# Minibinder contacts with Rhodobacterales rubrerythrin

The target is rubrerythrin from Rhodobacterales.

Target sequence: MSQPDQTYLAKLLLYYEEEIEGEAYFEGLARRFPDPAQHKRLMLLAQVERHAAAGVAPLVAQYALSPRSVESLTASGHEQARRAPGTWAGLLDEMNRTYPAYLAAFEALEAMGPEADQPRLRFLTGHEVAALEYLALENTGDAQSYAPLERYLASAPVLA

Starting binder: RSRRDLSFFEQDPSREFWVRVYLAIAARFGYSGSGSRDDRDRREFWRAFLAFFERQYEREFER

Backbone model:
């Protein structure tokens, strides 16, 4: 039975909220990038954020955590999208700078979490690995760069 | 996607720098193609990538 560390619960809630915000961010970005291939990739990134949030939502409920409203998080994500780089190259530069460190943050959350939560926490981390694999393919010019995102969307937490 | 800036980099590394680091570490790991099927191997690779990325960034932009 879980004996939740307050630091763990605070980060779990924050990261859950950031996935909701992140879905809105990528949806907002997709509206700014009408090229069909770029639009598709941004919409898949948005779906990946939503999928990750869905994977940990049961933990948020289990611990009776109180997320900020979906309306507030969505507005924040859309505002961030309006301020994001306006070119594909600039967007990739920003993602290349920021995404590698996110893996460490999600793995640190796993290390704080009780054993019972691990299947869902590993699933959450998996979305970051999928994003890094997408970036590797995108950065090296692979026409099917979105494939890791689609594989993640087809996956689910491995529950006992 | 995190709103918090967890990067220690004062300058945005270029895509060319990112790719150079990626290809070097991929060669050391024998990493080919579009990624690993084993989750443990994928995580191990990306941890090594980050560590190598940080060291190369310090060599080229901060020292």
């Amino acid at each position: 039975m879980s004996q939740p560390d307050q630091t763990y619960l605070a980060k779990l809630l924050l990261y859950y909220e950031e996935e909701i915000e992140g879905e809105a961010y990528f949806e907002g970005l997709a509206r700014r990038f009408p090229d069909p291939a770029q639009h598709k990739r941004l919409m898949l990134l948005a779906q990946v954020e939503r999928h990750a949030a869905a994977g940990v939502a049961p933990l948020v409920a289990q611990y009776a955590l109180s997320p900020r409203s979906v309306e507030s998080l969505t507005a924040s994500g859309h505002e961030q999208a309006r301020r994001a780089p306006g070119t594909w190259a600039g967007l990739l530069d920003e993602m290349n700078r920021t995404y590698p460190a996110y893996l460490a943050a999600f793995e640190a959350l796993e290390a704080m979490g009780p054993e019972a939560d691990q299947p869902r926490l590993r699933f959450l981390t998996g979305h970051e690995v999928a994003a890094l694999e997408y970036l590797a393919l995108e950065n090296t010019g692979d026409a099917q760069s979105y494939a890791p995102l689609e594989r993640y969307l087809a996956s689910a937490p491995v529950l006992a | 996607r995190s709103r918090r800036d967890l990067s220690f980099f004062e300058q945005d590394p270029s895509r060319e720098f990112w790719v150079r680091v990626y290809l070097a570490i991929a060669a050391r790991f024998g990493y080919s193609g579009s990624g690993s099927r084993d989750d443990r191997d994928r995580r191990e690779f990306w941890r090594a990538f980050l560590a190598f990325f940080e060291r190369q960034y310090e060599r080229e932009f901060e020292r």

All structures and binding effects here come from computer models, and none has been tested by experiment.

## The two helices and their neighboring loops

The first mutant changes Y to V at position 31 and F to L at position 53. The binder's Y31, in a loop, grazes target E133, while F53, in helix 2, grazes target N96. The mutant comes out far behind in the prediction, with no reliable placement on the target. Such light contacts do not explain the loss, although either ring might support the binder's own fold.

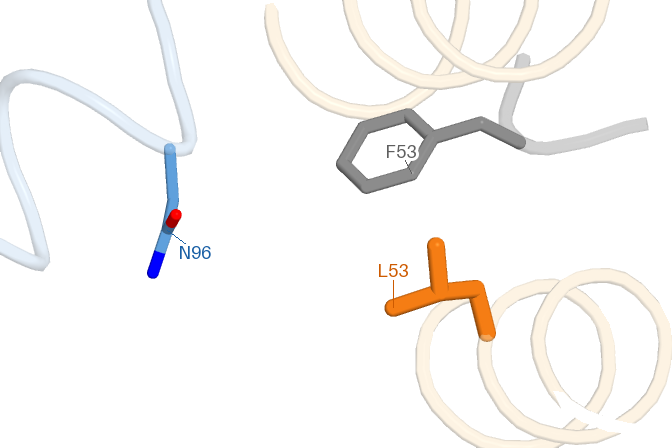
F to L at position 53, overlaid on the parent's pose near target N96, with the old side chain gray, the new one orange and the target blue. Each close-up shows one of several predicted models, with close polar atoms joined by dashes; the text follows the consensus of the predictions, so the two can differ.

The next mutant combines R to S at position 4, L to A at 6, W to F at 18 and F to M at 29. In the parent sequence, R4 contacts target L14, Y15 and E18, and L6 rests on target Y102. W18, in helix 1, touches target N96, L135, A136 and N139, while F29 has no lasting partner. Predicted affinity holds steady. S4 hydrogen bonds to target E18 in place of a salt bridge, A6 still reaches Y102, and F18 keeps most of the tryptophan's neighbors. Gains and losses may cancel.

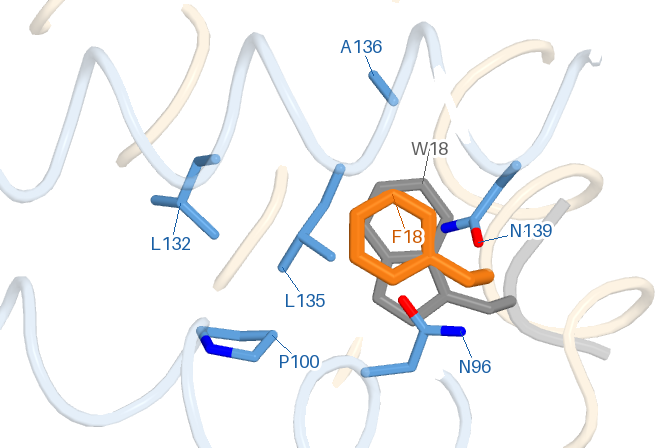
W to F at position 18, among target N96, L135, A136 and N139.

Y to F at position 22 removes the hydroxyl from a helix 1 ring that lies against target A136 and T140. Predicted affinity falls sharply. F22 retains only A136, the binder shifts, and its R1 loses contacts with target Y25, E49 and Q80. The hydroxyl may help seat the helix, though it shows no hydrogen bond to the target.

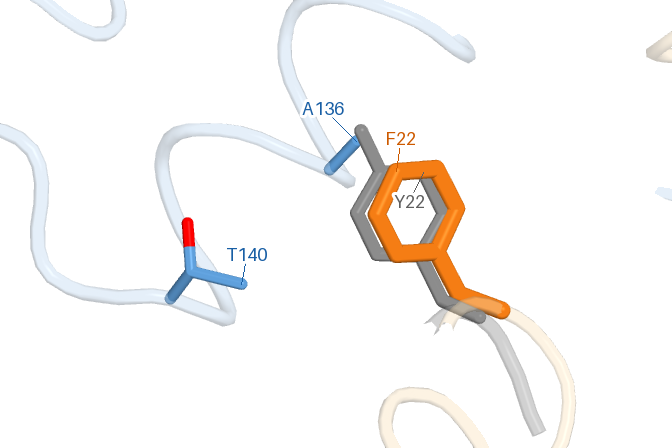
Y to F at position 22, beside target A136 and T140.

S to D at position 36 adds a charge at a loop site with no persistent target contact. The mutation is predicted to be neutral. D36 also stays clear of the target, which probably explains the tolerance.

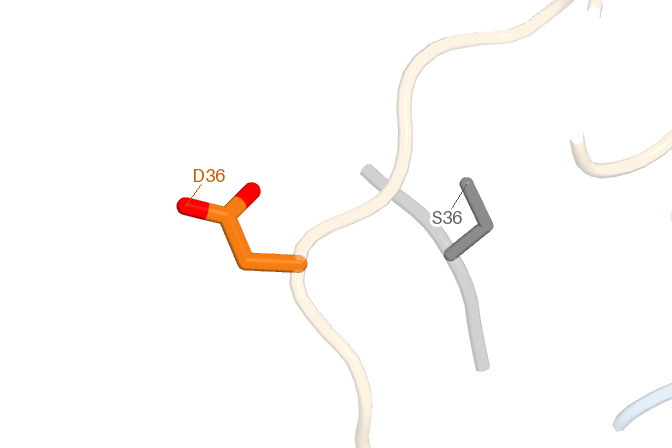
S to D at position 36, with no target residue close enough to draw.

Another mutant alters the binder's long N-terminal loop: R to N at position 3, F to Q at 9, P to K at 13 and S to N at 14. R3 lies against target Q80, F9 and P13 both meet target R97, and S14 brushes target D93. This is expected to be a weaker binder. N14 gains a hydrogen bond to D93, but Q9 and K13 lose touch with the target and the pose moves. Lost packing around R97 is a plausible cause, though no mutation is isolated.

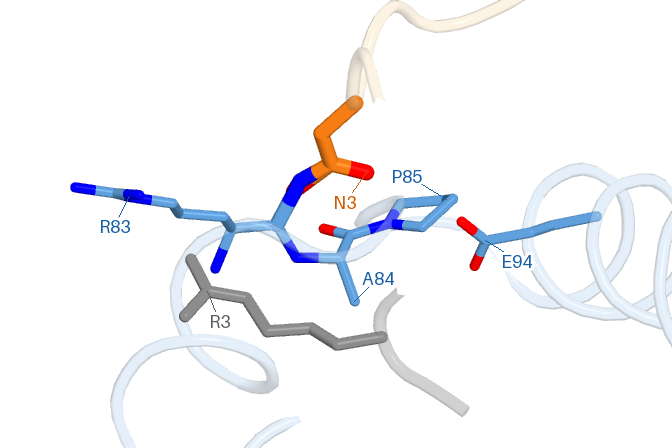
R to N at position 3, near target R83 and E94.

L to E at position 50 replaces a helix 2 leucine resting on target P100. The mutation is predicted to be strongly deleterious, and the model finds no dependable pose. A carboxylate against the nonpolar proline ring would probably give up water without gaining a partner.

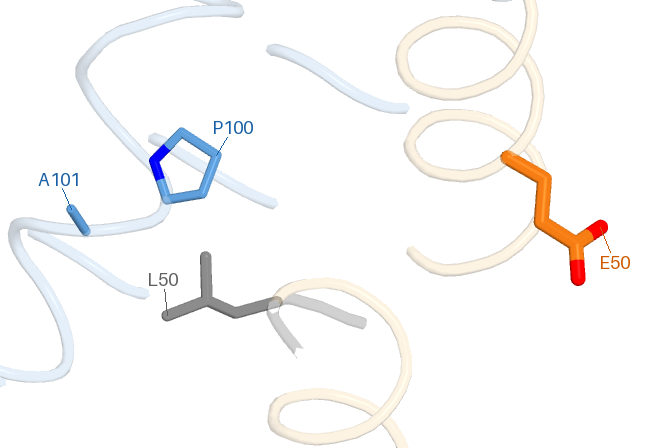
L to E at position 50, overlaid on the parent's pose by target P100 and A101.

## Helix 1 and the N-terminal loop

W to F at position 18 now appears alone. The tryptophan hydrogen bonds to the backbone of target N96 and packs against that residue, L135, A136 and N139. The mutant comes out ahead in the prediction and becomes the parent sequence. F18 gives up the hydrogen bond and N139 but adds target P100 and L132, while the binder's L50 and F53 gain contacts with target A104 and P100, respectively. The smaller ring seems to let both helices settle against this largely nonpolar patch.

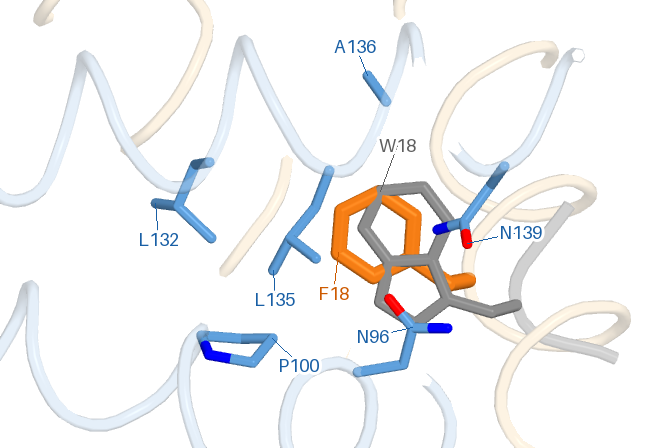
W to F at position 18, with target N96, P100, L132, L135 and A136.

F to V at position 18 shrinks the side chain further, removing the ring that touches target N96, P100, L132, L135 and A136. A much weaker binder is expected, and no convincing pose emerges. Valine is probably too short to span the patch, and its branching also suits a helix less well.

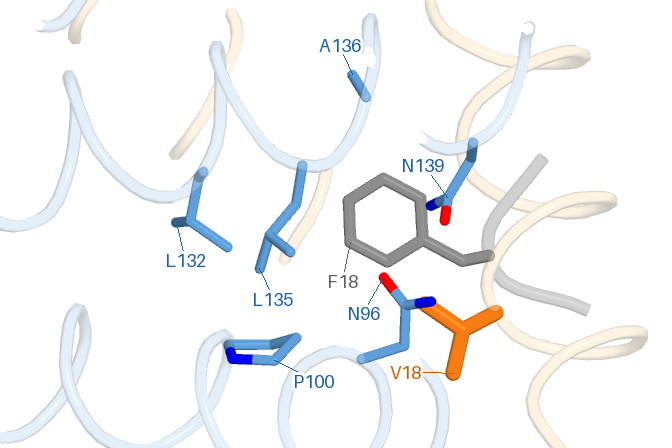
F to V at position 18, amid target P100, L132, L135 and A136.

The following mutant carries R to N at position 3, L to E at 6, R to M at 15 and Y to E at 22. In the parent, R3 skims target Y102, L6 touches target T98, R15 hydrogen bonds to the backbone of target N139, and Y22 sits on target A136. Predicted affinity drops steeply, leaving the placement uncertain. Putting acids at two packing positions may be responsible, and the earlier sensitivity of Y22 makes it a suspect.

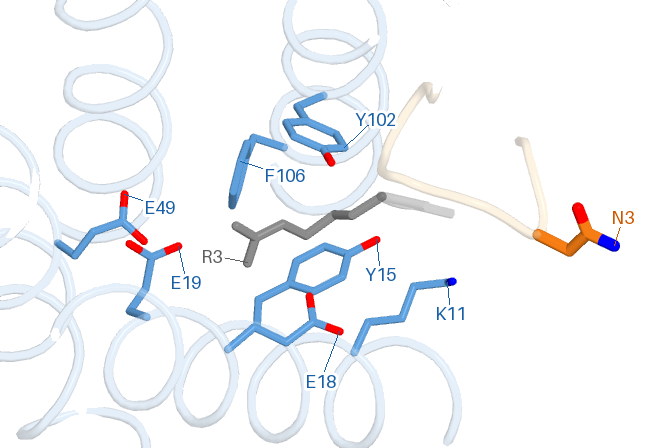
R to N at position 3, overlaid on the parent's pose near target Y15, E18 and Y102.

R to Y at position 3 is then paired with F to V at 18. R3 has only its glancing contact with target Y102, whereas F18 covers the patch around target L135. The pair finishes far behind in the prediction, again without a trustworthy pose. V18 alone does the same, so little can be learned about Y3.

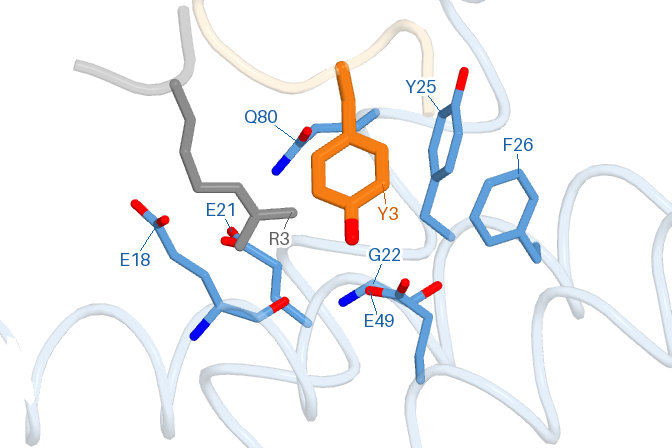
R to Y at position 3, overlaid on the parent's pose near target E18, Y25 and Q80.

R to S at position 4 shortens a loop residue that has no stable target contact in this parent. Predicted binding is essentially unchanged. The pose shifts, but S4 finds no partner either, suggesting that the arginine is dispensable.

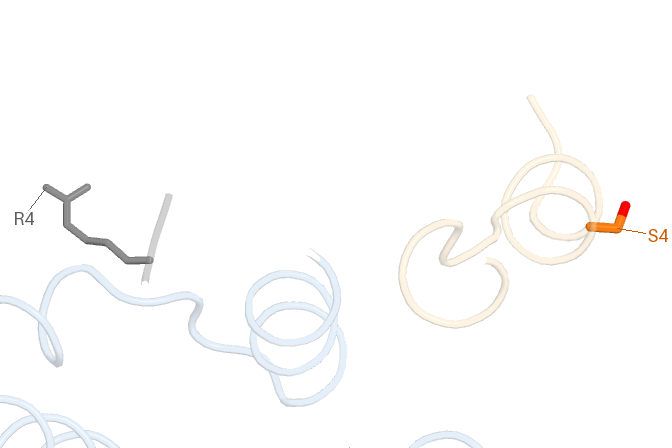
R to S at position 4, with no target residue in drawing range.

## The loops and the helix edges

P to V at position 13 and G to V at 33 alter two loop residues, neither in steady contact with the target in the parent. The combination is predicted to be beneficial and becomes the parent sequence. V13 packs against target N96 and R97, and its backbone hydrogen bonds to D93 and N96. V33 meets target E133 and L137, and the binder's R1 recovers target Y25, E49 and Q80. Replacing proline frees a backbone NH, while replacing glycine adds nonpolar surface. Either or both could account for the gain.

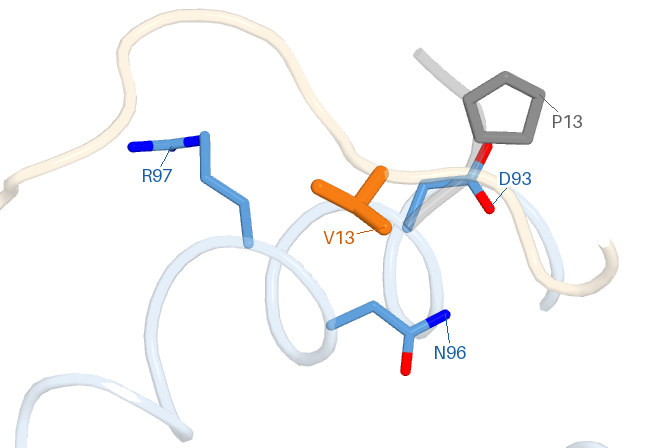
P to V at position 13, alongside target D93, N96 and R97.

D to G at position 5 removes a loop side chain with no consistent target partner. The prediction puts this mutant level with the parent. G5 makes no lasting contact either, so there is apparently little to lose in this context.

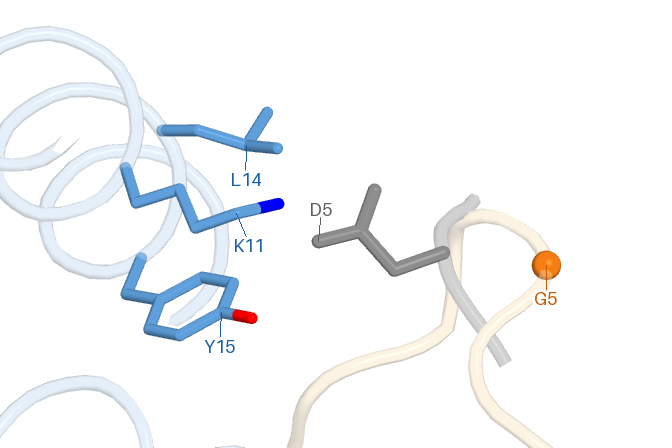
D to G at position 5, near target K11, L14 and Y15.

Next come S to E at position 2 and L to F at 50. S2 hydrogen bonds to target E18 and Y102, and L50 lies on target P100. Together they are predicted to be neutral. In a shifted pose, E2 only brushes the serine's partners, while F50 covers target P100 and A101. Added packing may offset the lost hydrogen bonds.

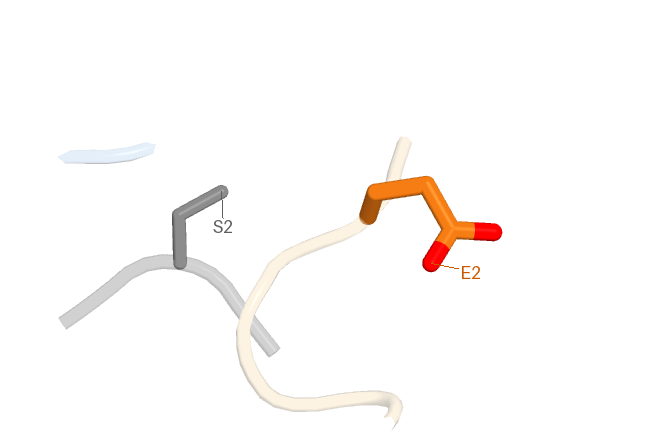
S to E at position 2, with no target residue near enough to show.

A further mutant combines R to H at position 4, D to Y at 12, R to N at 15 and F to N at 53. R4 grazes target E18, D12 forms a salt bridge with target R97, R15 engages target N139, and F53 rests on target P100. This one is expected to be a far weaker binder. H4 and N15 find hydrogen bonds to target Y15 and N96, respectively, but Y12 disengages, N53 scarcely reaches P100, and the binder's F9 lets go of R97. Losing the salt bridge and the aromatic packing plausibly outweighs the new bonds.

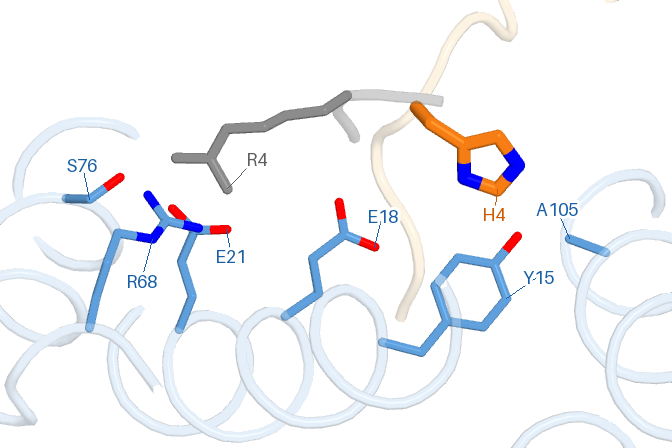
R to H at position 4, near target Y15 and E18.

V to D at position 33 replaces the valine lying against target E133 and L137. Predicted affinity falls. D33 makes no sustained contact, probably because an acid is a poor neighbor for both glutamate and leucine.

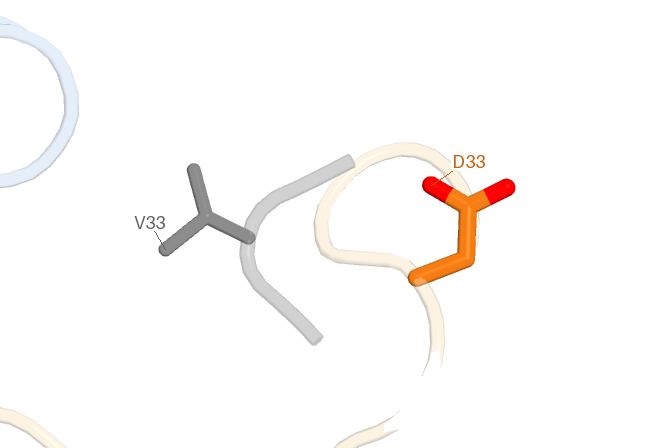
V to D at position 33, with no target residue close enough to appear.

R to S at position 4, F to Y at 9, R to A at 15 and L to G at 50 then arrive together. R4 lightly touches target E18, F9 holds target R97, R15 hydrogen bonds to target N139, and L50 covers target P100. Predicted affinity rises, and all four mutations are kept. S4 hydrogen bonds to E18, Y9 retains R97, A15 still touches N139, and G50 only skims P100. The binder's D5 now forms a salt bridge with target K11 and packs against L14 and Y15. A better seated N-terminal loop may explain the gain, but no single mutation can be credited. The tolerance of glycine suggests that the earlier E50 suffered from its charge rather than from lost bulk.

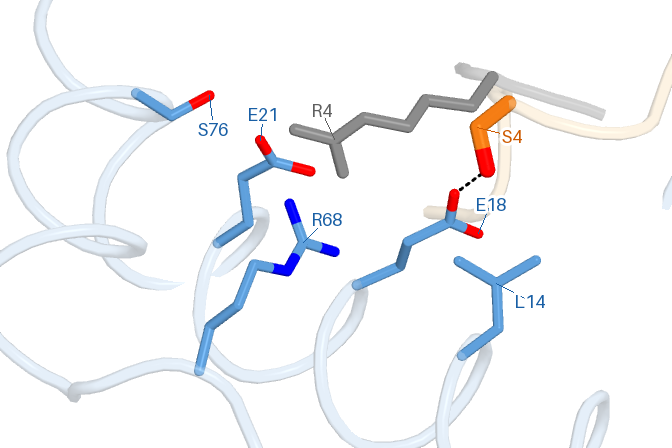
R to S at position 4, near target L14 and E18.

## The assembled interface

This last mutant is the best design overall, with a confidently modeled interface and a predicted affinity far above that of the starting binder.

Final sequence: RSRSDLSFYEQDVSAEFFVRVYLAIAARFGYSVSGSRDDRDRREFWRAFGAFFERQYEREFER

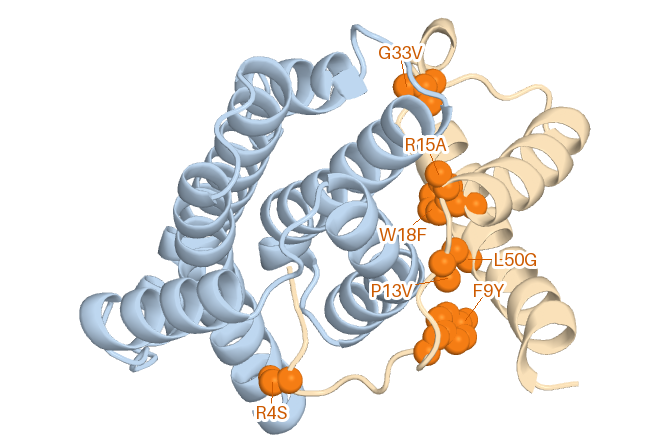
The final complex, with the target pale blue, the binder pale orange and side chains that differ from the start as orange spheres.

The predictions favor aromatic coverage of the target surface around P100, L132, L135 and A136. Binder position 18 does best with phenylalanine among the residues tried, and position 22 prefers tyrosine to phenylalanine. W46, F49 and F53 complete this face, although none was varied alone. Position 50 accepts nonpolar residues of very different sizes, at least alongside other mutations.

Around that core, the favored design uses Y9, D12 and V13 to hold target D93, N96 and R97, and V33 to meet target L137. Its S4 and D5 supply polar partners for target E18 and K11, though position 4 is permissive and D5 was dispensable in an earlier parent. The binder's R1 reaches target Y25, E49 and Q80, while R42, R43 and R47 pair with the target's acidic E133, E107 and E110. These four arginines were never mutated, so their importance is inferred from contacts alone.

The predictions argue against valine at binder position 18, removing the hydroxyl at 22, and acids at 33 or 50. More tentatively, they discourage stripping away the loop contacts with target R97.